Engineer: The site on this DUF4431 domain-containing protein from Oxalobacteraceae mixes acidic side chains, aromatic rings and loop backbone. A binder has to cover the rings while replacing the water around the polar groups. Ours is a nanobody, numbered sequentially rather than by an antibody scheme.

Target: MRTVLKIASIALCSFSYMTVNAACLKYEPEEVTLAGKLHRETFPGSPNFESVADGDERETGFYLTLAQPICTQADSGSDRQAHESVREVQLVLSKEQYASLRPQLGQQLKLRGQLFSSFTGHHHADVLLRVDP

Starting nanobody: EVQLVESGGGLVQPGGSLRLSCAASGFTFRYYYMSWVRQAPGKGLEWIGRISRGGSTKYNPSLKSLVTISRDNSKNTLYLQMNSLRAEDTATYYCARERPGSYSPGLSSLAYWGQGTTVTVSS

Co-folded model of the target and the binder:
Amino acid sequence: MRTVLKIASIALCSFSYMTVNAACLKYEPEEVTLAGKLHRETFPGSPNFESVADGDERETGFYLTLAQPICTQADSGSDRQAHESVREVQLVLSKEQYASLRPQLGQQLKLRGQLFSSFTGHHHADVLLRVDP
Amino acid sequence: EVQLVESGGGLVQPGGSLRLSCAASGFTFRYYYMSWVRQAPGKGLEWIGRISRGGSTKYNPSLKSLVTISRDNSKNTLYLQMNSLRAEDTATYYCARERPGSYSPGLSSLAYWGQGTTVTVSS
Repeated sequence: MRTVLKIASIALCSFSYMTVNAACLKYEPEEVTLAGKLHRETFPGSPNFESVADGDERETGFYLTLAQPICTQADSGSDRQAHESVREVQLVLSKEQYASLRPQLGQQLKLRGQLFSSFTGHHHADVLLRVDP
Repeated sequence: EVQLVESGGGLVQPGGSLRLSCAASGFTFRYYYMSWVRQAPGKGLEWIGRISRGGSTKYNPSLKSLVTISRDNSKNTLYLQMNSLRAEDTATYYCARERPGSYSPGLSSLAYWGQGTTVTVSS
């Protein structure tokens, strides 16, 4: 009987708990690194963004549930709002990134990219991470 | 049918704490941003705050230090933790479901409301 439990090496950045980041994160073009649990969610899409049962399309995407809540700064001269307690981000990924990340669903990981705030019905979280290539 | 049922209200002394619950049914709870609102006797509605599908929060700045909103999507339940309560926090407290696609939080984004639960802060 072979029970092979592959424990993925968790690259926990334990040193990040010793350095307190007081400043809220900036939106794009600033680069950020976020740590959290990768998961998949399905939400209602077009045309009404209200109910799959009532005929709206299924929109399945990847999300990062953050290990530590973050905050974001408002952009001067734009509509991107400050958010004070962000616990999850929606990921903006290429087709290739979806394929490479799919095996890591359910695992803790770090992703690097640029933040922006929601502005359409396809954005199912307040803050989104455009993940670097 | 969309139903939101608040509970946990009652009499509490000044300086006390209280946790309110809102049980949701008749819709897919995890799809929706949710809000808490209150109305003190003889006053207008006051938006308390909102919580995203995944637990991110935004609060009315005047109440931010007094309240914490949380949710448990597996139990279809929204929570409001209130601390250091004062007589002016006496109100009927409502949970409400936000309209999808509303990016301006506040009263105008709310579509369905519960019946409310009454909190009285008195010595």

Analyst: All structures and binding effects here are computed, not measured. Initially, the binder's CDR1 and Arg53 gather around target Phe43, CDR2 runs along target Ser85 to Arg87, and CDR3 reaches target Phe49 and Phe119. Each variant is compared with the baseline, the best design so far.

Engineer: Is R53D, in CDR2, a favourable swap?

Analyst: No, it is predicted to be strongly unfavourable. Arg53 lies against target Phe43 and His124 and hydrogen-bonds to the His124 backbone. The variant has no reliable pose, perhaps because a short, negative side chain covers those rings poorly.

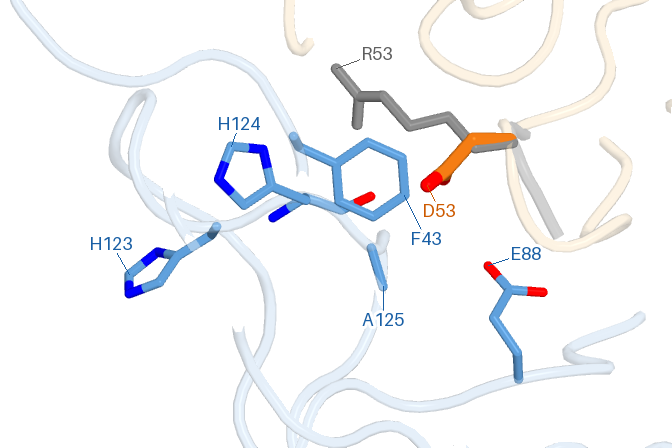
R53D overlaid on the baseline pose near target Phe43 and His124, with the old side chain gray, the new one orange and target residues blue. Throughout, dashed lines are the polar contacts of just the one model drawn; only those that persist from model to model count as bonds in the text.

Engineer: Does Y31S, in CDR1, enhance binding?

Analyst: No, it greatly reduces predicted binding. Tyr31 rests on target Phe43 and Pro44. Serine probably cannot replace that broad ring surface, and no convincing complex emerges.

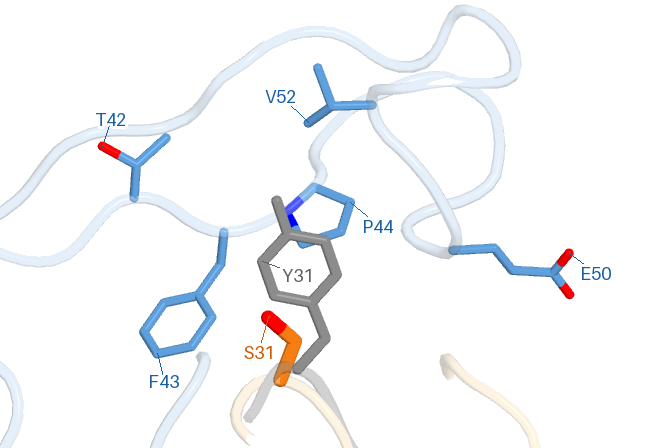
Y31S overlaid on the baseline pose near target Phe43 and Pro44.

Engineer: What do R30K and Y103R do to the interaction?

Analyst: They loosen it in the model. In CDR1, Arg30 forms a salt bridge with target Glu41 and bonds to the Thr42 backbone. In CDR3, Tyr103 covers target Phe119 and Thr120 and bonds to that loop's backbone. Lysine keeps the charge, but the pose is uncertain and neither swap is isolated.

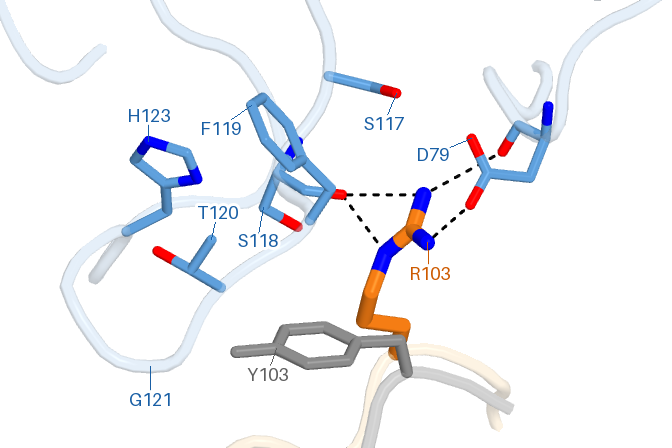
Y103R beside target Phe119 and Thr120.

Engineer: Is R53L favourable?

Analyst: No, the prediction is very unfavourable, with no dependable pose. Leucine offers hydrocarbon to target Phe43, but its side chain cannot hydrogen-bond to target His124. Hydrophobicity alone seems insufficient on this baseline.

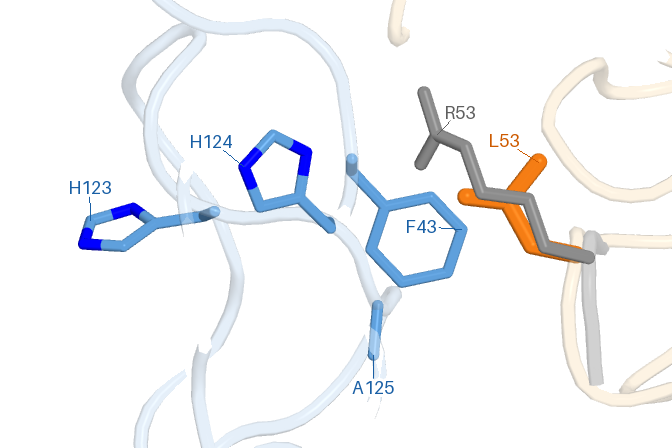
R53L overlaid on the baseline pose near target Phe43 and His124.

Engineer: Does R30Y with Y103L enhance binding?

Analyst: No, computed binding falls sharply and the placement is unresolved. The pair removes both the charge facing target Glu41 and the ring on target Phe119, so either loss could matter.

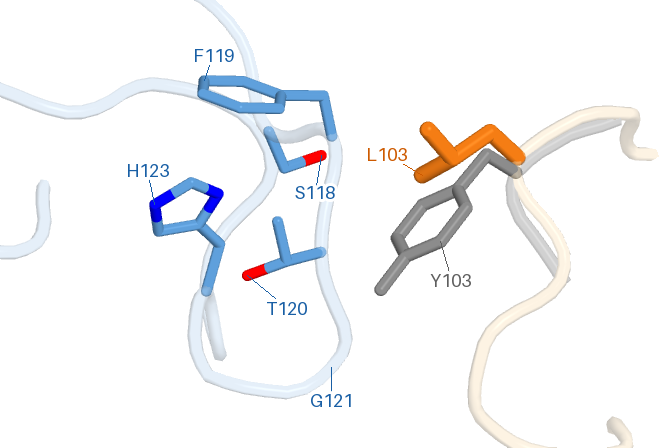
Y103L overlaid on the baseline pose near target Phe119 and Thr120.

Engineer: Say what Y31F and T57S do to the interaction.

Analyst: They are expected to loosen it. Phenylalanine keeps the ring that meets target Phe43, and Thr57, in CDR2, bonds to target Ser85 through backbone atoms that serine shares. Only a hydroxyl and a methyl go, and without a trustworthy pose the contacts don't explain the decline.

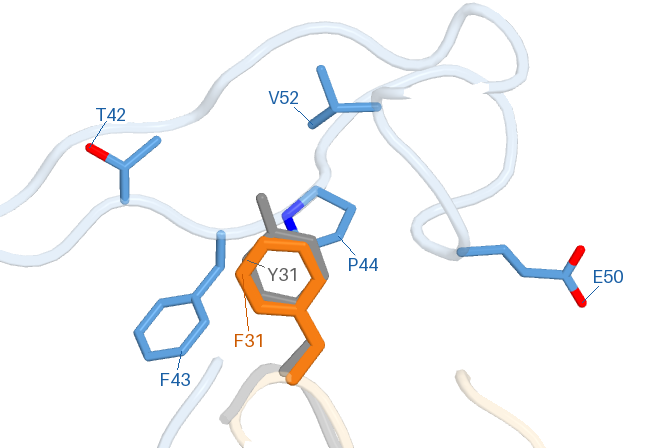
Y31F beside target Phe43 and Pro44.

Engineer: Is R53P with Y103R favourable?

Analyst: No, it is modelled as highly unfavourable, with no settled pose. Proline lacks arginine's donors for target His124, while the binder's ring on target Phe119 also goes. Disturbing both patches may be more than this baseline tolerates.

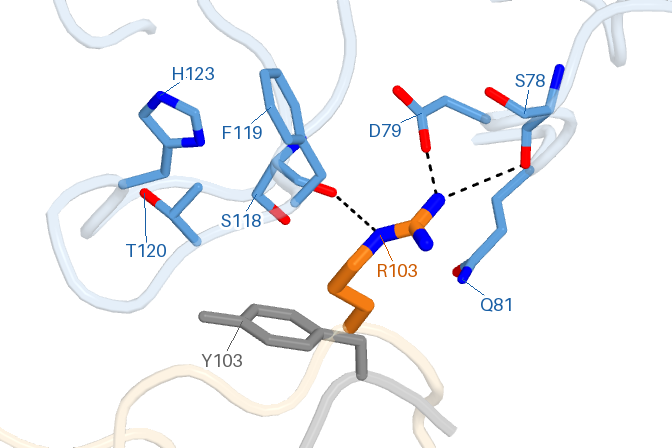
Y103R near target Asp79, Gln81 and Phe119.

Engineer: Does R30K with R53T enhance binding?

Analyst: No, predicted binding drops steeply, and the binder cannot be placed reliably. Threonine may be too short to span target Phe43 and His124, though lysine's fit with target Glu41 could also contribute.

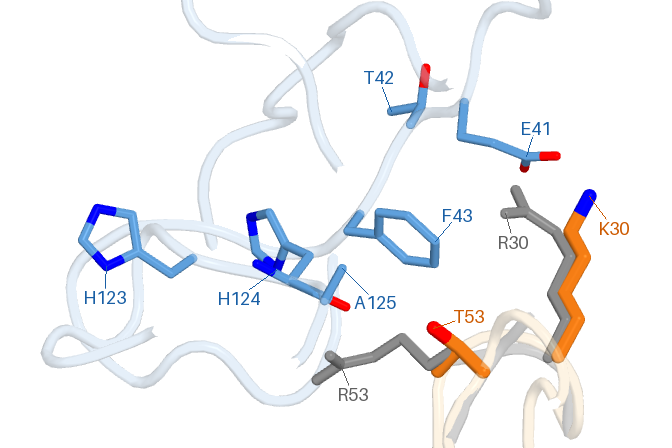
R53T and R30K overlaid on the baseline pose near target Glu41, Phe43 and His124.

Engineer: What do T57L and K58N, in CDR2, do to the interaction?

Analyst: They tighten the modelled interaction, and this variant becomes the baseline. Leu57 keeps the backbone bond to target Ser85. Where Lys58 only grazes target Ala82, Asn58 hydrogen-bonds to target His83. The short amide may suit this loop better, although the two swaps cannot be separated.

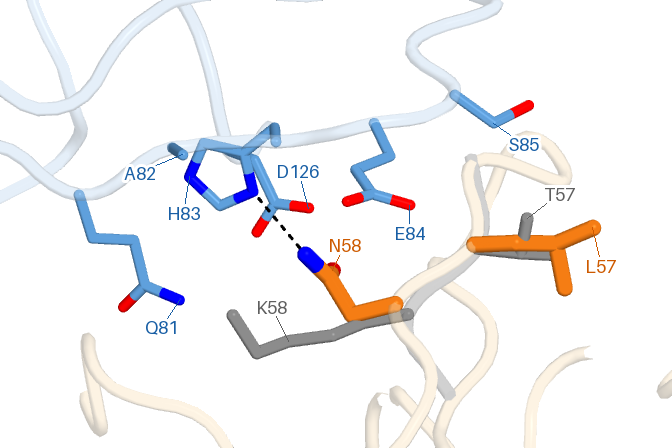
K58N and T57L beside target Ala82, His83 and Ser85.

Engineer: Is Y103L alone favourable?

Analyst: It is predicted to be about neutral, so the baseline stays. Leucine still meets target Phe119 but loses tyrosine's contacts with target Ser118, Thr120 and Gly121. Binder Asn58 also loses its bond to target His83. Covering Phe119 may be the main job here.

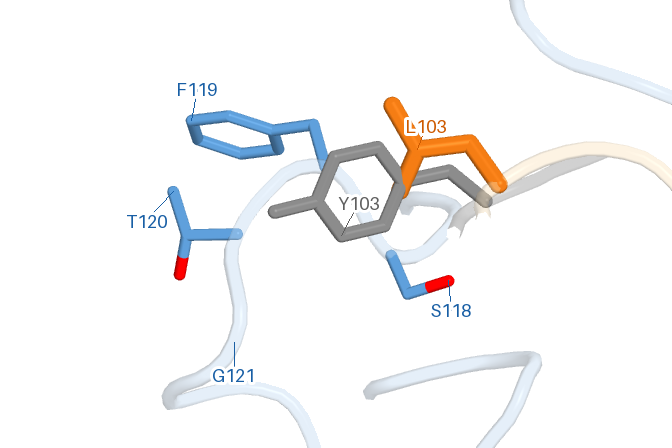
Y103L beside target Ser118 to Gly121.

Engineer: Does R30W enhance binding?

Analyst: No, it greatly reduces computed binding, leaving no credible pose. In this baseline Arg30 only brushes target Glu41, Thr42 and Phe43, so its contacts explain little. Added bulk or lost attraction to an acidic surface may be responsible.

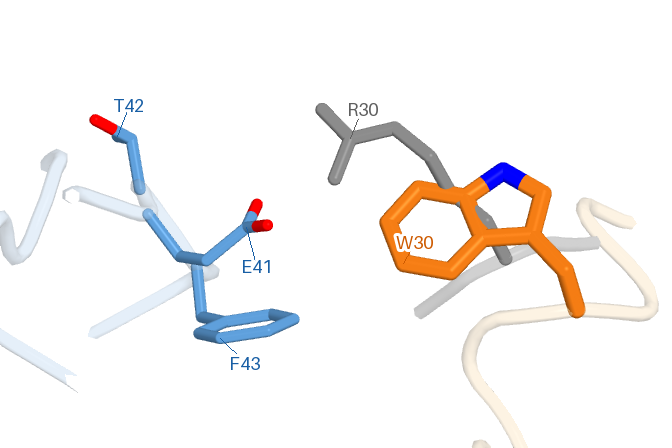
R30W beside target Glu41, Thr42 and Phe43.

Engineer: Say what P105L and A111D, in CDR3, do to the interaction.

Analyst: They are predicted to tighten it, and both join the baseline. Pro105 skims target Gln81, and Leu105 skims Ala82 as well. Binder position 111 has no stable target contact before or after. Binder Tyr103 gains a backbone hydrogen bond to target Gln81, suggesting an indirect effect on loop shape.

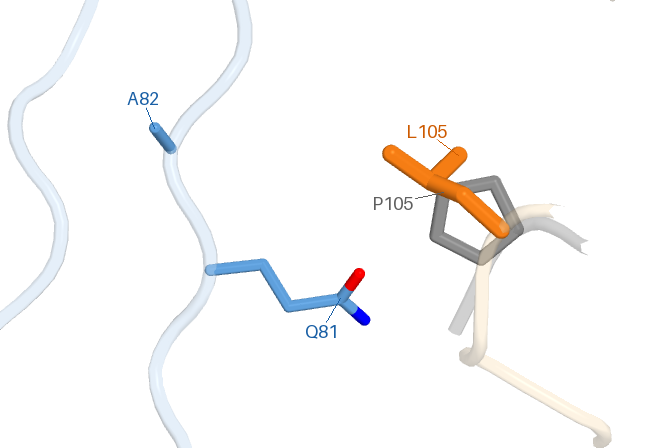
P105L beside target Gln81 and Ala82.

Engineer: Is N58Y with Y103T favourable?

Analyst: No, it is strongly unfavourable in the model. Tyr58 loses the bond to target His83 and merely grazes Ala82. Thr103 holds none of tyrosine's contacts with target Gln81 or the Phe119 loop, plausibly because it is too short.

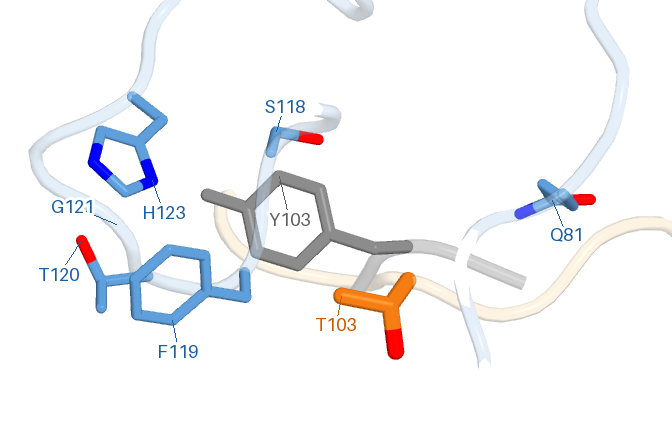
Y103T near target Gln81 and Phe119.

Engineer: Does R53P with Y103R enhance binding on this baseline?

Analyst: No, predicted binding is roughly unaltered, and the pair is not kept. Pro53 retains target Phe43 but loses His124. Arg103 retains target Phe119 and the backbone bond to Gln81, losing the other loop contacts. The same pair is very damaging in the starting design, so the intervening swaps seem to make the interface more tolerant.

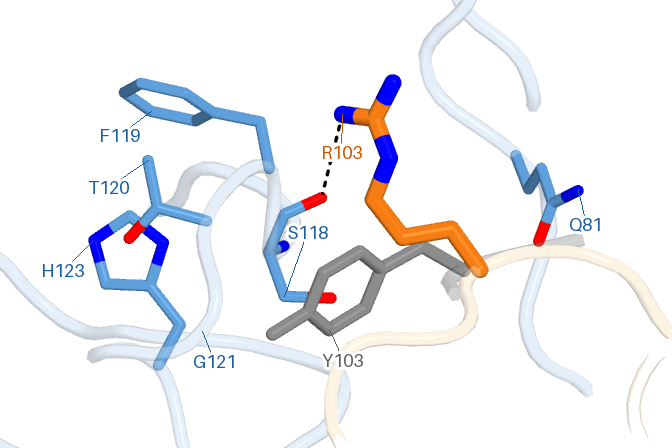
Y103R near target Gln81, Phe119 and His123.

Engineer: What do N58I and Y103R do to the interaction?

Analyst: They loosen the computed interaction. Ile58 has no amide for target His83 and only brushes it and Glu84. Arg103 meets target Phe119 and bonds to the Ser118 backbone, but the Gln81 bond is gone. Since the previous variant tolerates Arg103, isoleucine is the likelier cause, though unproven.

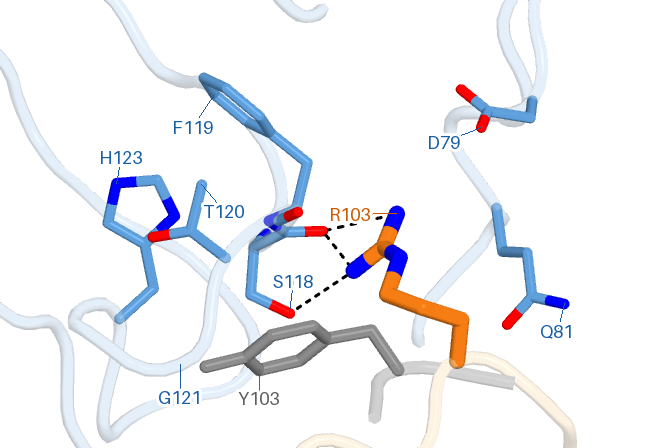
Y103R near target Gln81, Ser118 and Phe119.

Engineer: Is G54H with L57H, both in CDR2, favourable?

Analyst: No, it is predicted to be very unfavourable. Gly54 hardly reaches the target, whereas His54 bonds to target Glu41 and Glu88 and presses against Phe43 and Tyr63. His57 keeps the backbone bond to target Ser85 and adds packing there. These gains don't explain the result; backbone strain or the cost of burying polar groups might.

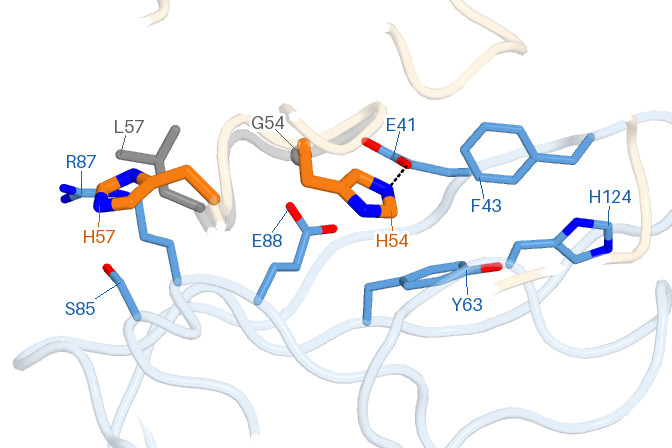
G54H and L57H near target Glu41, Phe43, Ser85 and Glu88.

Engineer: Does L57T with N58I enhance binding?

Analyst: No, expected binding is much weaker, with no reliable pose. Restoring threonine need not break the backbone bond to target Ser85, but isoleucine's side chain cannot bond to target His83. Either swap may undo the earlier CDR2 gain.

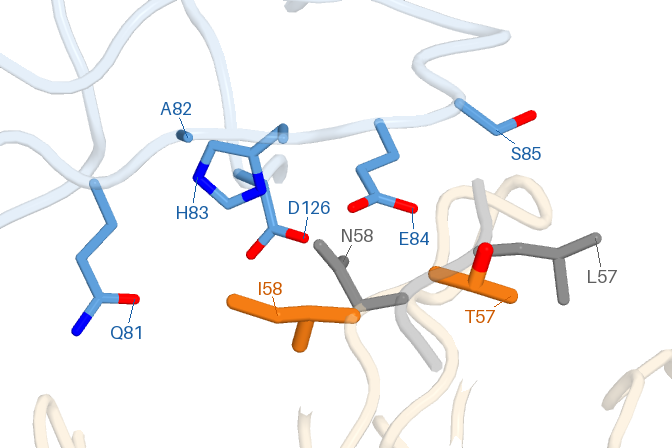
N58I and L57T beside target His83, Glu84 and Ser85.

Engineer: Say what Y33N, in CDR1, does to the interaction.

Analyst: It tightens the predicted interaction and is kept. Tyr33 lies against target Asp126 and bonds to its side chain and backbone, while Asn33 makes no lasting contact. However, binder Arg53 gains a bond to the target His124 side chain, and binder Asn58 switches from target His83 to the Glu84 backbone. Removing the ring may let its neighbours settle better.

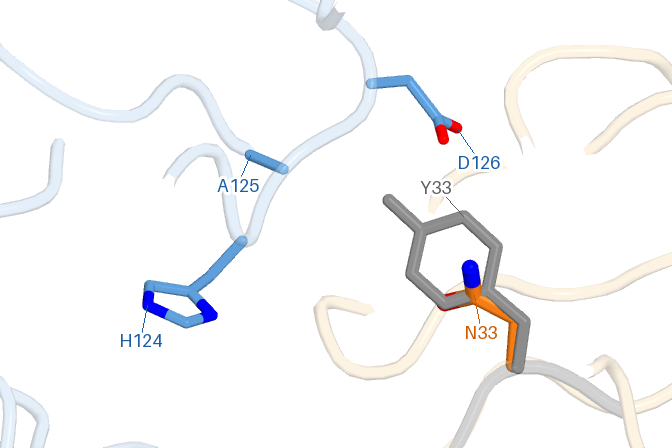
Y33N near target His124, Ala125 and Asp126.

Engineer: Which design is best overall?

Analyst: The one carrying Y33N, T57L, K58N, P105L and A111D. It is predicted to bind far better than the start, with a confidently modelled interface.

Its sequence: EVQLVESGGGLVQPGGSLRLSCAASGFTFRYYNMSWVRQAPGKGLEWIGRISRGGSLNYNPSLKSLVTISRDNSKNTLYLQMNSLRAEDTATYYCARERPGSYSLGLSSLDYWGQGTTVTVSS

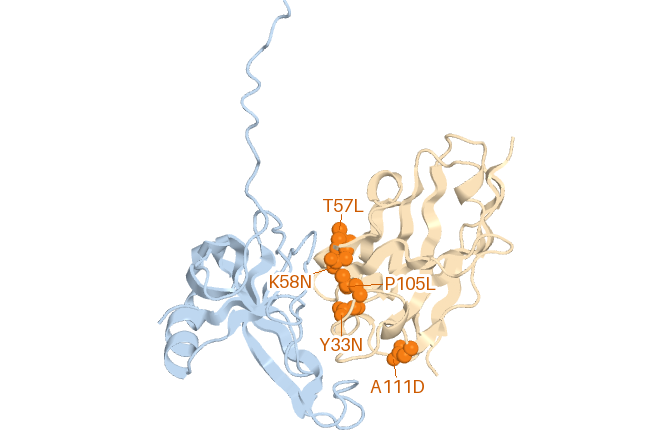
The whole final complex, with the target pale blue, the binder pale orange and side chains that differ from the start as orange spheres.

Engineer: What does this target want from a binder?

Analyst: The predictions favour positive partners for its acids: binder Arg30 for target Glu41, Arg50 for target Asp126, and framework Lys64 for target Glu84. They also favour covered rings, with binder Tyr31 and Arg53 on target Phe43, Pro100 on target Phe49, and Tyr103 on target Phe119. Improved baselines can tolerate Leu103, or Arg103 with Pro53, which still reach those rings.

Along target Glu84 to Arg87, they favour hydrogen bonds involving backbone from binder positions 56 to 59, with leucine at 57 and a small amide at 58. At binder position 33, asparagine is preferred to tyrosine.

They argue against serine at binder position 31, tryptophan at 30, and aspartate or leucine at 53. Paired swaps also cast doubt on isoleucine or tyrosine at 58, threonine at 103, and histidines at 54 and 57, where extra contacts come with weaker predicted binding.